# Antibody Fv design against a P2X purinoceptor 7-like protein

The target is P2X purinoceptor 7-like from Aplocheiloidei, possibly just one domain of it.

Target sequence: MPEAAAAETMEDRMAPVSEWCTCGHCSSLSPVENVCCRETPKVMNRCEQVGVYTCITDHPGFQLVALNPYVLQAVYGTYVQLFGEMPETMLNSRYRHLAYRNVVRWCWGYLGQHIRVVIPSCIVTRIRQEFPEDGLYRGFLPPLHF

Starting Fv, numbered sequentially along each chain: VH: QVQLQESGPGLVAPSQSLSITCTVSGFSLRSYIMNWVRQPPGKGLEWLGMINRFGLKSYNSALKSRLSISKDNSKSQVFLKMNSLHTDDTARYYCARNRGTSLKYWGQGTTLTVSS VL: DIVLTQSPASLSASVGETVTITCRASGNIINTLAWYQQKQGKSPQLLVYSASNLADGVPSRFSGSGSGTQYSLKINSLQPEDFGSYYCQHLRSNYITFGGGTKLEIK

Folding the sequences together gives this model.
């Protein structure tokens, strides 16, 4: 996406989420991220393959692709093989990064280096919900999920 | 203030093409989803299609081969084209803007008569 | 595609009566149903969104309800301005469907 087009698009995305969200799960994040999965053809295609007509986050595959820590651990191994270890020291930050990469690969395929897509806000919101930032309570590790 | 106004040819012969324009004010087409809906005389509402904030289009499946929706964000205009007109395409044509999954703002509509 | 079936197609009632119009979906919809009023010669006007939320300026004598495949619009104490046509609507997969309409006439 050209930088000038991206900047223009970001400003035009300032309408309240209630006006543009049709999937029911979007949040107002940033102008770049204020996009609904129902506005993203590659994401919609995944939903329609299994008859999910609301939000990609209701797709049974989404739980595995984006939210399963064992899948993300396995994906991290491949990431390290290709790119080396992440400098990130916090587990949830690593999981969120890997989840975003997995969703992009799942919906768009391999895009090559330096090509970025806009990840819909419903996806970002759900991934942040699963792997939250723990900035307020950093005295001990949280319990394992599940 | 949100306003939508349709304009079209009024009368068109069968087999020709329709071009209707919806001119909007009070909001940016870059920020909202726009729809076309028609209503034949004495009949119900029939959705024709939509164009979203980024230009993605969706059409009524029964009419898809004959429809084209586009927009010009800088002119605040949405366009409906329909080819191969039949007399049963006679209807009032509306543009409407989404609020989420509903259509909150409607134009007054413009009447199209398809007749020899 | 979801098919919306409205009933009744036509209804006669007197001012002051309470009426109920129904909309049945061919598959489960997630309360994304809207109701519109259309007076003769005018554009449709949104009455209810998300099954039960009144649009701004809509009198409280209107109410929407339902879940799953069955939805209703109830009009308490009909007023002269309430006569006209009513449509239900659903949006799914960027595809909008309208019900066939219900014409509400004065008795």

Nothing here is measured in a lab: the structures and the effects of the mutations are all computed predictions.

## CDR-H1 and the CDR3 loops

Step 1 puts valine in place of heavy-chain Tyr32, which increases predicted affinity. The tyrosine packs against target Ala15 and Glu19, while valine makes no lasting contact. Heavy-chain Ser31 now leans on target Asp12, and heavy-chain Gly100 loses a backbone hydrogen bond to target Glu19. These contacts don't readily explain the gain. Val32 joins the working design.

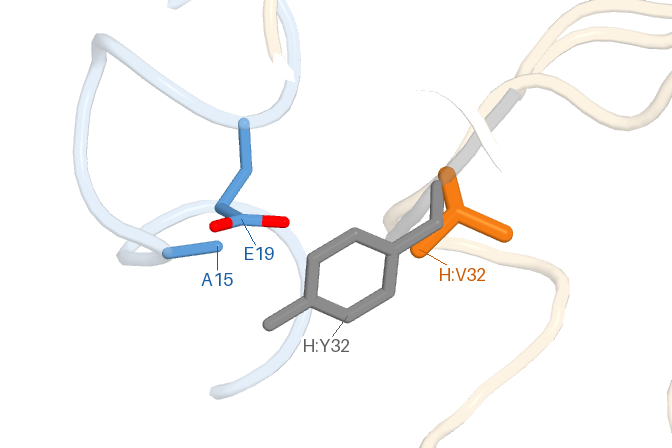
Valine (new side chain, orange) in place of heavy-chain Tyr32 (old, gray), near target Ala15 and Glu19 (blue). Throughout, dashed lines are the polar contacts of just the one model drawn; the text follows the consensus of the predictions, so the two can differ.

Step 2 tries serine in place of heavy-chain Thr101, leucine in place of light-chain Ile29 and glycine in place of light-chain Arg92. The combination badly impairs predicted binding and gives no reliable pose. Thr101 rests on target Thr22, Arg92 rests on target Tyr53, and Ile29 has no steady partner. Glycine removes a packing side chain and may loosen CDR-L3, but the three effects can't be separated.

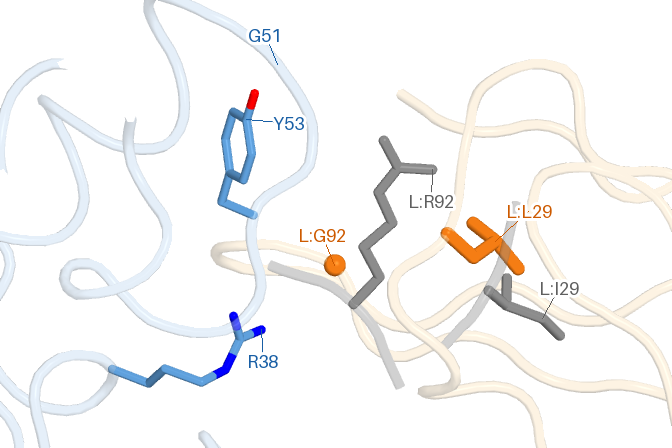
Glycine in place of light-chain Arg92 and leucine in place of light-chain Ile29, with target Arg38, Gly51 and Tyr53.

## The heavy chain around target Asp12 and Glu39

In step 3, with glycine in place of heavy-chain Arg53, the modelled hold loosens sharply and the pose becomes uncertain. This CDR-H2 arginine packs on target Trp20, hydrogen bonds to the backbone of target Asn34 and forms a salt bridge with target Glu39. Glycine has no side chain for any of those jobs.

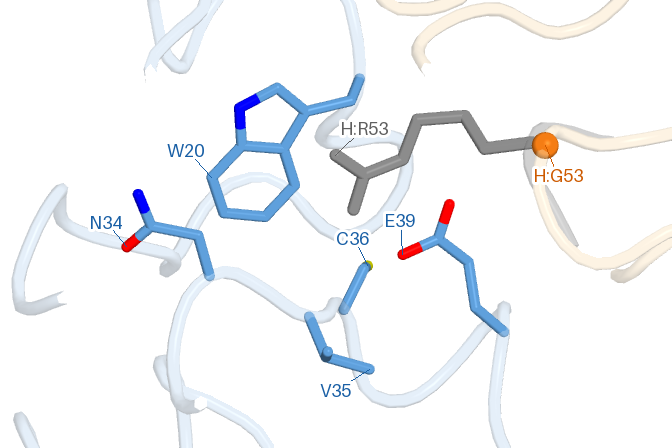
Glycine in place of heavy-chain Arg53, overlaid on the earlier pose, with target Trp20, Asn34 and Glu39.

Step 4 has tryptophan in place of Arg30, valine in place of Arg97 and isoleucine in place of Thr101, all heavy-chain. Predicted binding is judged far worse than the working design's, with no dependable pose. The original residues meet target Asp12, Glu19 and Thr22 respectively, Arg97 through a salt bridge. Removing two positive charges opposite acidic residues plausibly contributes.

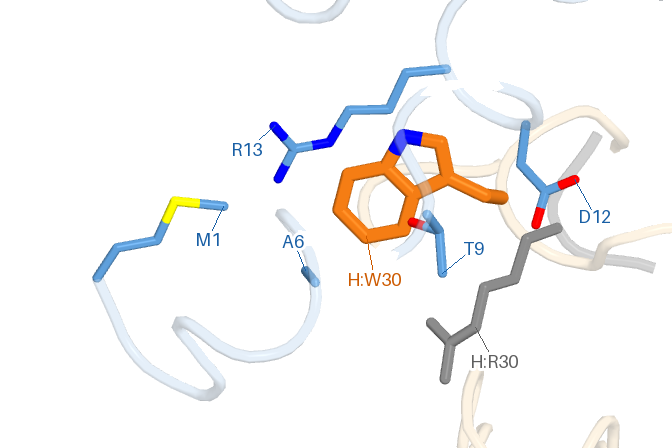
Tryptophan in place of heavy-chain Arg30, with target Thr9, Asp12 and Arg13.

Step 5, with alanine in place of Ser28, lysine in place of Arg30 and tyrosine in place of Leu56, all heavy-chain, is expected to bind much more weakly. No convincing pose emerges. Alanine can't supply Ser28's hydrogen bond to target Asp12, lysine reshapes Arg30's contact with that residue, and tyrosine adds bulk where Leu56 meets target Glu39. Any of these could matter.

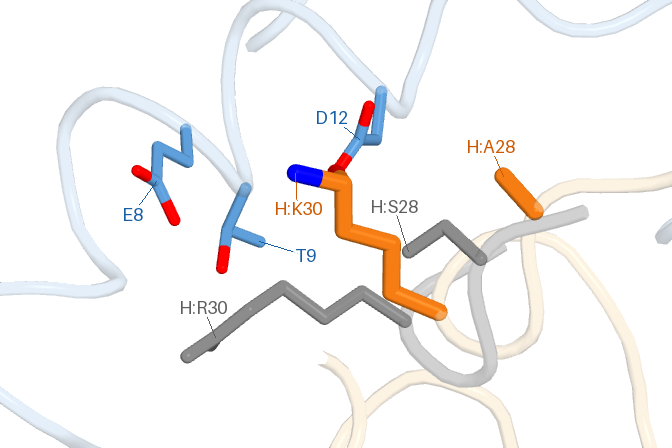
Lysine in place of heavy-chain Arg30 and alanine in place of heavy-chain Ser28, with target Glu8, Thr9 and Asp12.

Step 6 puts isoleucine in place of heavy-chain Phe54, glutamate in place of light-chain Arg92 and asparagine in place of light-chain Ser93. Predicted affinity falls steeply, and the pose is unresolved. Phe54 lies against target Arg13, Val35 and Glu39, a fit that branched isoleucine may not copy. Arg92's contact with target Tyr53 and Ser93's hydrogen bond to target Glu48 are also at stake.

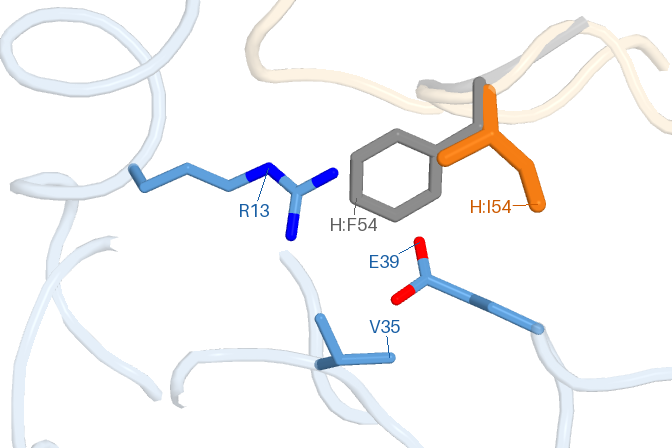
Isoleucine in place of heavy-chain Phe54, with target Arg13, Val35 and Glu39.

In step 7, lysine in place of heavy-chain Arg53 greatly decreases predicted affinity, leaving no trustworthy pose. Charge alone is apparently insufficient. Arginine's flat guanidinium group has several hydrogen-bond donors, which probably lets it engage target Trp20, Asn34 and Glu39 together as lysine's single amine cannot.

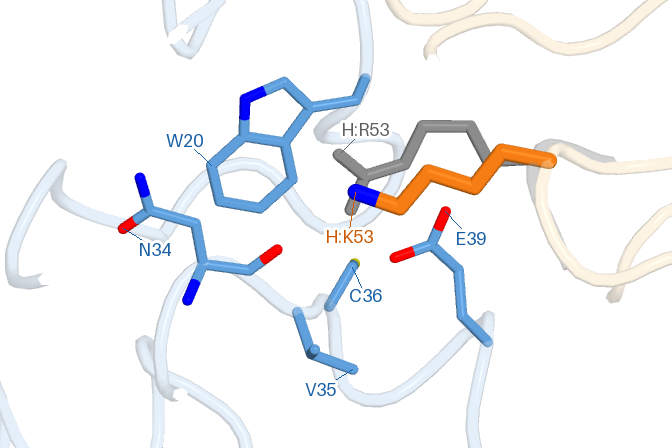
Lysine in place of heavy-chain Arg53, overlaid on the earlier pose, with target Trp20, Asn34 and Glu39.

## CDR-L3 and heavy-chain positions 30, 31 and 54

Step 8 tries threonine in place of heavy-chain Ser31, tyrosine in place of light-chain Ser93 and tryptophan in place of light-chain Ile96. The combination improves predicted binding. Thr31 keeps serine's contact with target Asp12, adds target Ala15 and hydrogen bonds to target Glu19. Tyr93 trades serine's hydrogen bond to target Glu48 for packing across target Arg38, Cys47, Glu48, Gly51 and Val52, plus hydrogen bonds to the Cys47 and Gly51 backbones. Trp96 reaches target Thr22, whereas isoleucine has no steady contact.

The larger side chains seem to fill unused space, outweighing the lost contacts of heavy-chain Ser28 and Leu56. None can be credited alone, and all three carry forward.

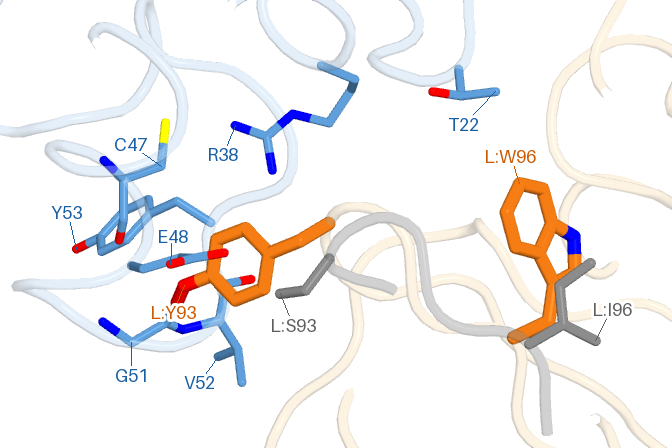
Tyrosine in place of light-chain Ser93 and tryptophan in place of light-chain Ile96, with target Thr22, Cys47, Glu48 and Gly51.

In step 9, given serine in place of heavy-chain Arg30, isoleucine in place of heavy-chain Phe54 and phenylalanine in place of light-chain Tyr93, the predicted grip loosens drastically. The pose is unreliable. Serine shortens the side chain facing target Asp12, isoleucine removes the ring beside target Val35, and phenylalanine lacks tyrosine's hydrogen-bonding hydroxyl. Their shares are unknown.

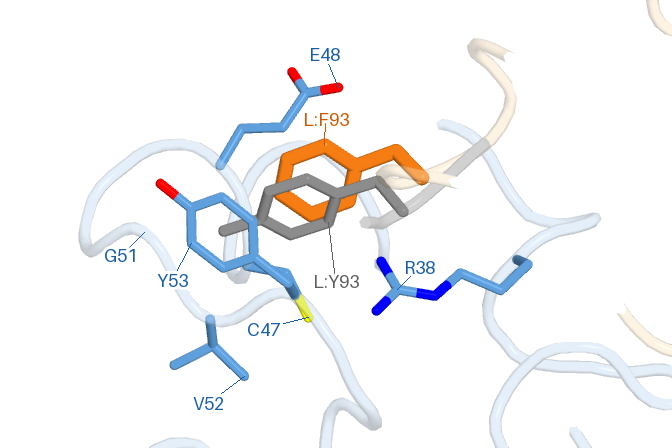
Phenylalanine in place of light-chain Tyr93, with target Cys47, Glu48 and Gly51.

Step 10 has leucine in place of heavy-chain Thr31 and tyrosine in place of heavy-chain Phe54. Its computed binding is far worse than the working design's, with no settled pose. Leucine can't make threonine's hydrogen bond to target Glu19, and tyrosine's hydroxyl may fit poorly among target Glu8, Arg13, Val35 and Glu39.

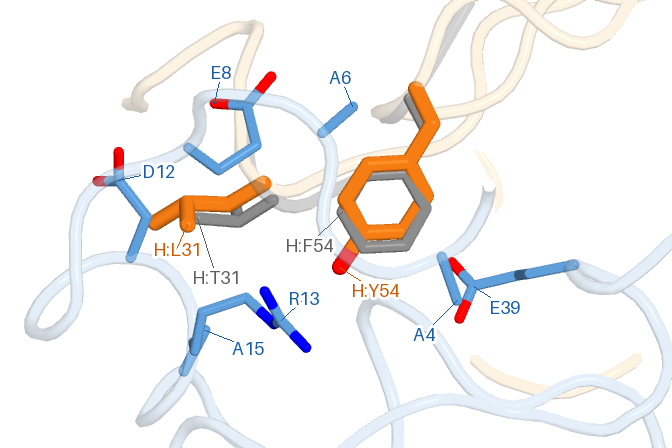
Tyrosine in place of heavy-chain Phe54 and leucine in place of heavy-chain Thr31, overlaid on the earlier pose, with target Asp12, Arg13 and Glu39.

## CDR-H2, CDR-H3 and the light-chain loops

Step 11, with glutamine in place of heavy-chain Leu56 and serine in place of heavy-chain Thr101, is expected to bind more strongly. Leucine only grazes target Arg38, Glu39 and Pro41, whereas glutamine packs on Glu39 and hydrogen bonds to its backbone. Ser101 merely brushes target Cys21 and Thr22, giving up threonine's packing. The new hydrogen bond is a plausible, though not isolated, cause. Both mutations enter the working design, which suggests Ser101 is not the main problem in step 2.

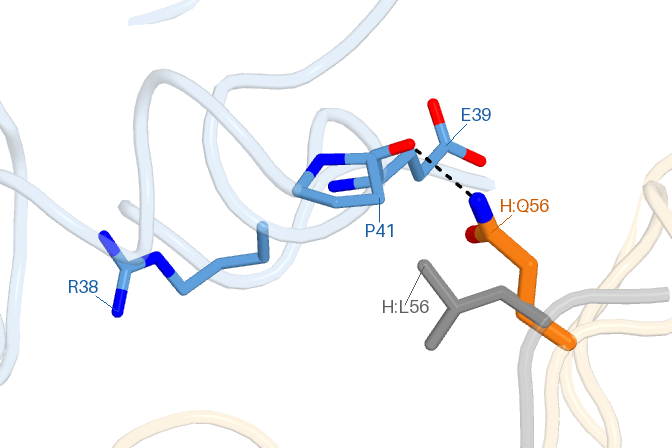
Glutamine in place of heavy-chain Leu56, with target Arg38, Glu39 and Pro41.

Step 12 puts asparagine in place of heavy-chain Arg53, methionine in place of light-chain Ile29 and methionine in place of light-chain His90. Predicted affinity plunges, and no clear pose remains. Both light-chain residues pack on target Tyr53 in the working design. Asparagine would relieve Arg53's like-charge approach to target Arg13, but it is short and can't form the salt bridge to target Glu39.

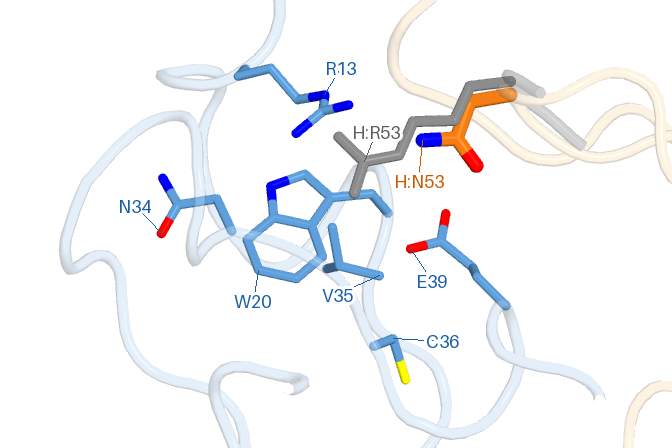
Asparagine in place of heavy-chain Arg53, overlaid on the earlier pose, with target Arg13, Trp20, Asn34 and Glu39.

In step 13, tyrosine in place of heavy-chain Thr31, methionine in place of heavy-chain Arg53 and lysine in place of light-chain Ile29 sharply decrease predicted affinity. The placement is again uncertain. Methionine is long but lacks arginine's charge and donors. Tyrosine may crowd target Asp12 and Ala15, and lysine puts a charge where isoleucine meets target Tyr53.

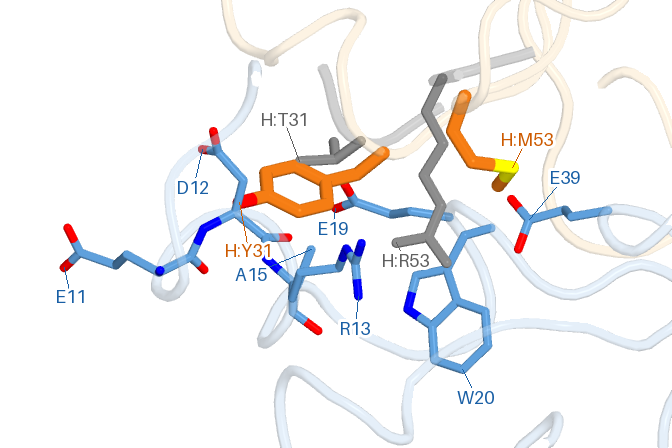
Methionine in place of heavy-chain Arg53 and tyrosine in place of heavy-chain Thr31, overlaid on the earlier pose, with target Asp12, Glu19, Trp20 and Glu39.

Step 14 tries tyrosine in place of heavy-chain Phe54, histidine in place of heavy-chain Gln56 and aspartate in place of light-chain Asn94. The combination severely impairs predicted binding. Tyr54 keeps target Glu39 but exchanges target Arg13 and Val35 for Pro2 and Ala4. His56 and Asp94 lose the hydrogen bonds to the target's Glu39 and Arg38 backbones; a charged aspartate has no side-chain donor to offer. Light-chain Trp96 also leaves target Thr22, and a few new contacts elsewhere apparently don't compensate.

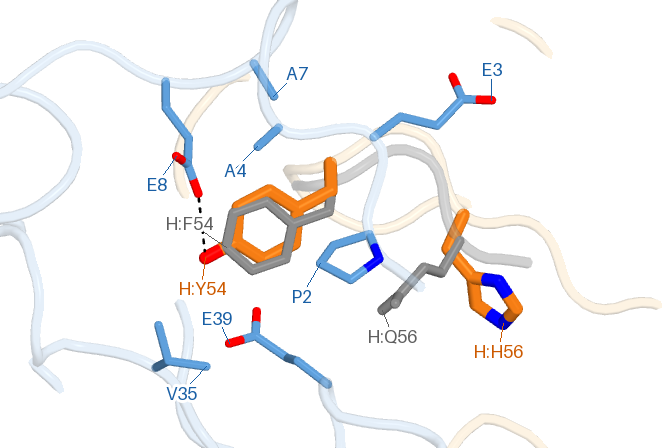
Tyrosine in place of heavy-chain Phe54 and histidine in place of heavy-chain Gln56, with target Pro2, Ala4, Val35 and Glu39.

In step 15, with histidine in place of heavy-chain Asn52, leucine in place of heavy-chain Arg53 and arginine in place of light-chain Ile30, the modelled hold slackens greatly and the pose is undefined. Asn52 hardly reaches target Glu39, and Ile30 bonds to target Tyr53 through its backbone. Given steps 3 and 7, losing Arg53 is the likeliest cause.

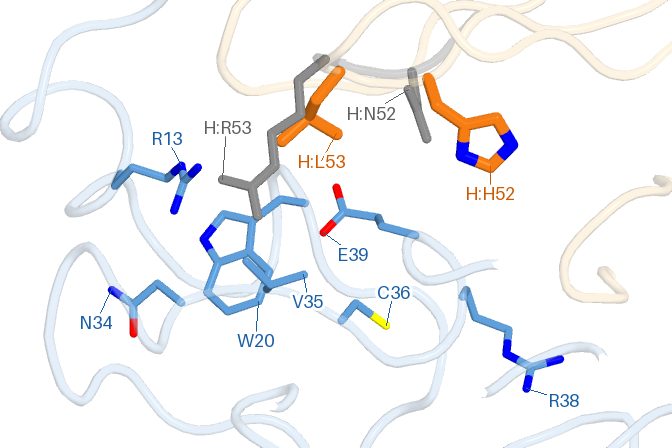
Leucine in place of heavy-chain Arg53 and histidine in place of heavy-chain Asn52, overlaid on the earlier pose, with target Trp20, Asn34 and Glu39.

Step 16 has alanine in place of heavy-chain Val32, serine in place of heavy-chain Gly100 and histidine in place of light-chain Tyr93. Its predicted binding is judged far worse. Alanine drops the packing valine has made on target Glu19 since step 8, while Ser100 keeps glycine's backbone bond to target Ser18. His93 still touches target Cys47, Glu48 and Tyr53, but loses Val52 and the working design's backbone bond to Tyr53. Heavy-chain Asn98 also loses its bond to the target's Glu19 backbone, so the damage looks spread out.

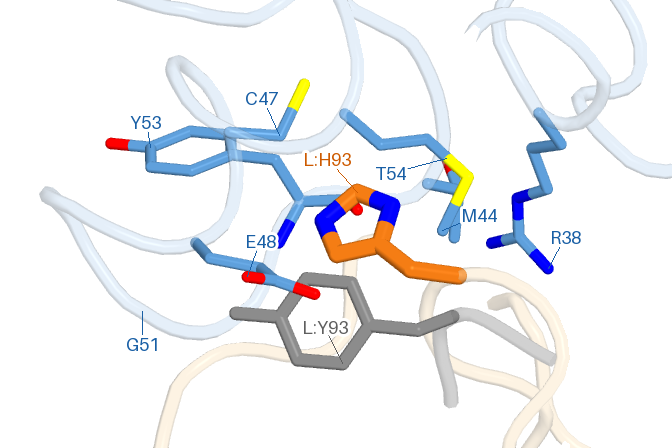
Histidine in place of light-chain Tyr93, with target Cys47, Glu48 and Tyr53.

## The whole interface

The best design comes from step 11 and carries heavy-chain Thr31, Val32, Gln56 and Ser101 with light-chain Tyr93 and Trp96. It is predicted to bind far better than the start, though its interface is modelled with only moderate confidence.

Final sequences: VH: QVQLQESGPGLVAPSQSLSITCTVSGFSLRTVIMNWVRQPPGKGLEWLGMINRFGQKSYNSALKSRLSISKDNSKSQVFLKMNSLHTDDTARYYCARNRGSSLKYWGQGTTLTVSS VL: DIVLTQSPASLSASVGETVTITCRASGNIINTLAWYQQKQGKSPQLLVYSASNLADGVPSRFSGSGSGTQYSLKINSLQPEDFGSYYCQHLRYNYWTFGGGTKLEIK

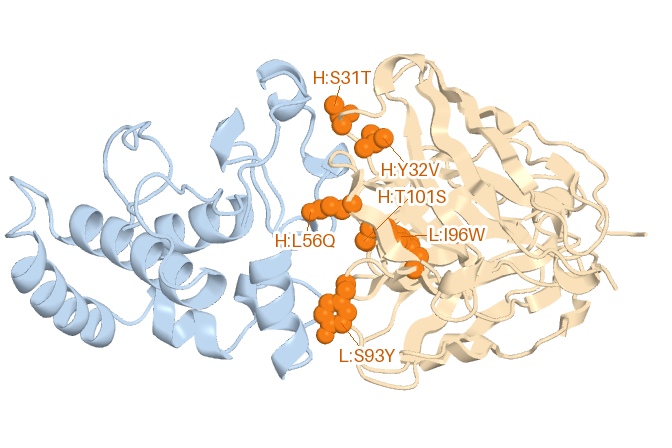
The final complex, with the target pale blue, the binder pale orange and side chains that differ from the start as orange spheres.

The predictions most clearly favor arginine at heavy-chain 53, linking target Trp20, Asn34 and Glu39; even lysine is a poor substitute. They also favor valine over tyrosine at heavy-chain 32.

The other preferences rest on combined mutations. In the heavy chain, the models favor Arg30 and Arg97 opposite target Asp12 and Glu19, a small hydrogen-bonding threonine at 31, phenylalanine at 54 against target Arg13 and Val35, and glutamine at 56 for the target's Glu39 backbone. In the light chain, they favor Tyr93 across target Cys47, Glu48 and Val52, Trp96 on target Thr22, Asn94 by the target's Arg38 backbone, and Ile29, His90 and Arg92 around target Tyr53.

Above all, the predictions argue against replacing heavy-chain Arg53. More tentatively, they disfavor bulk at heavy-chain 31, isoleucine or tyrosine at heavy-chain 54, and the loss of hydrogen bonds to the target's backbone.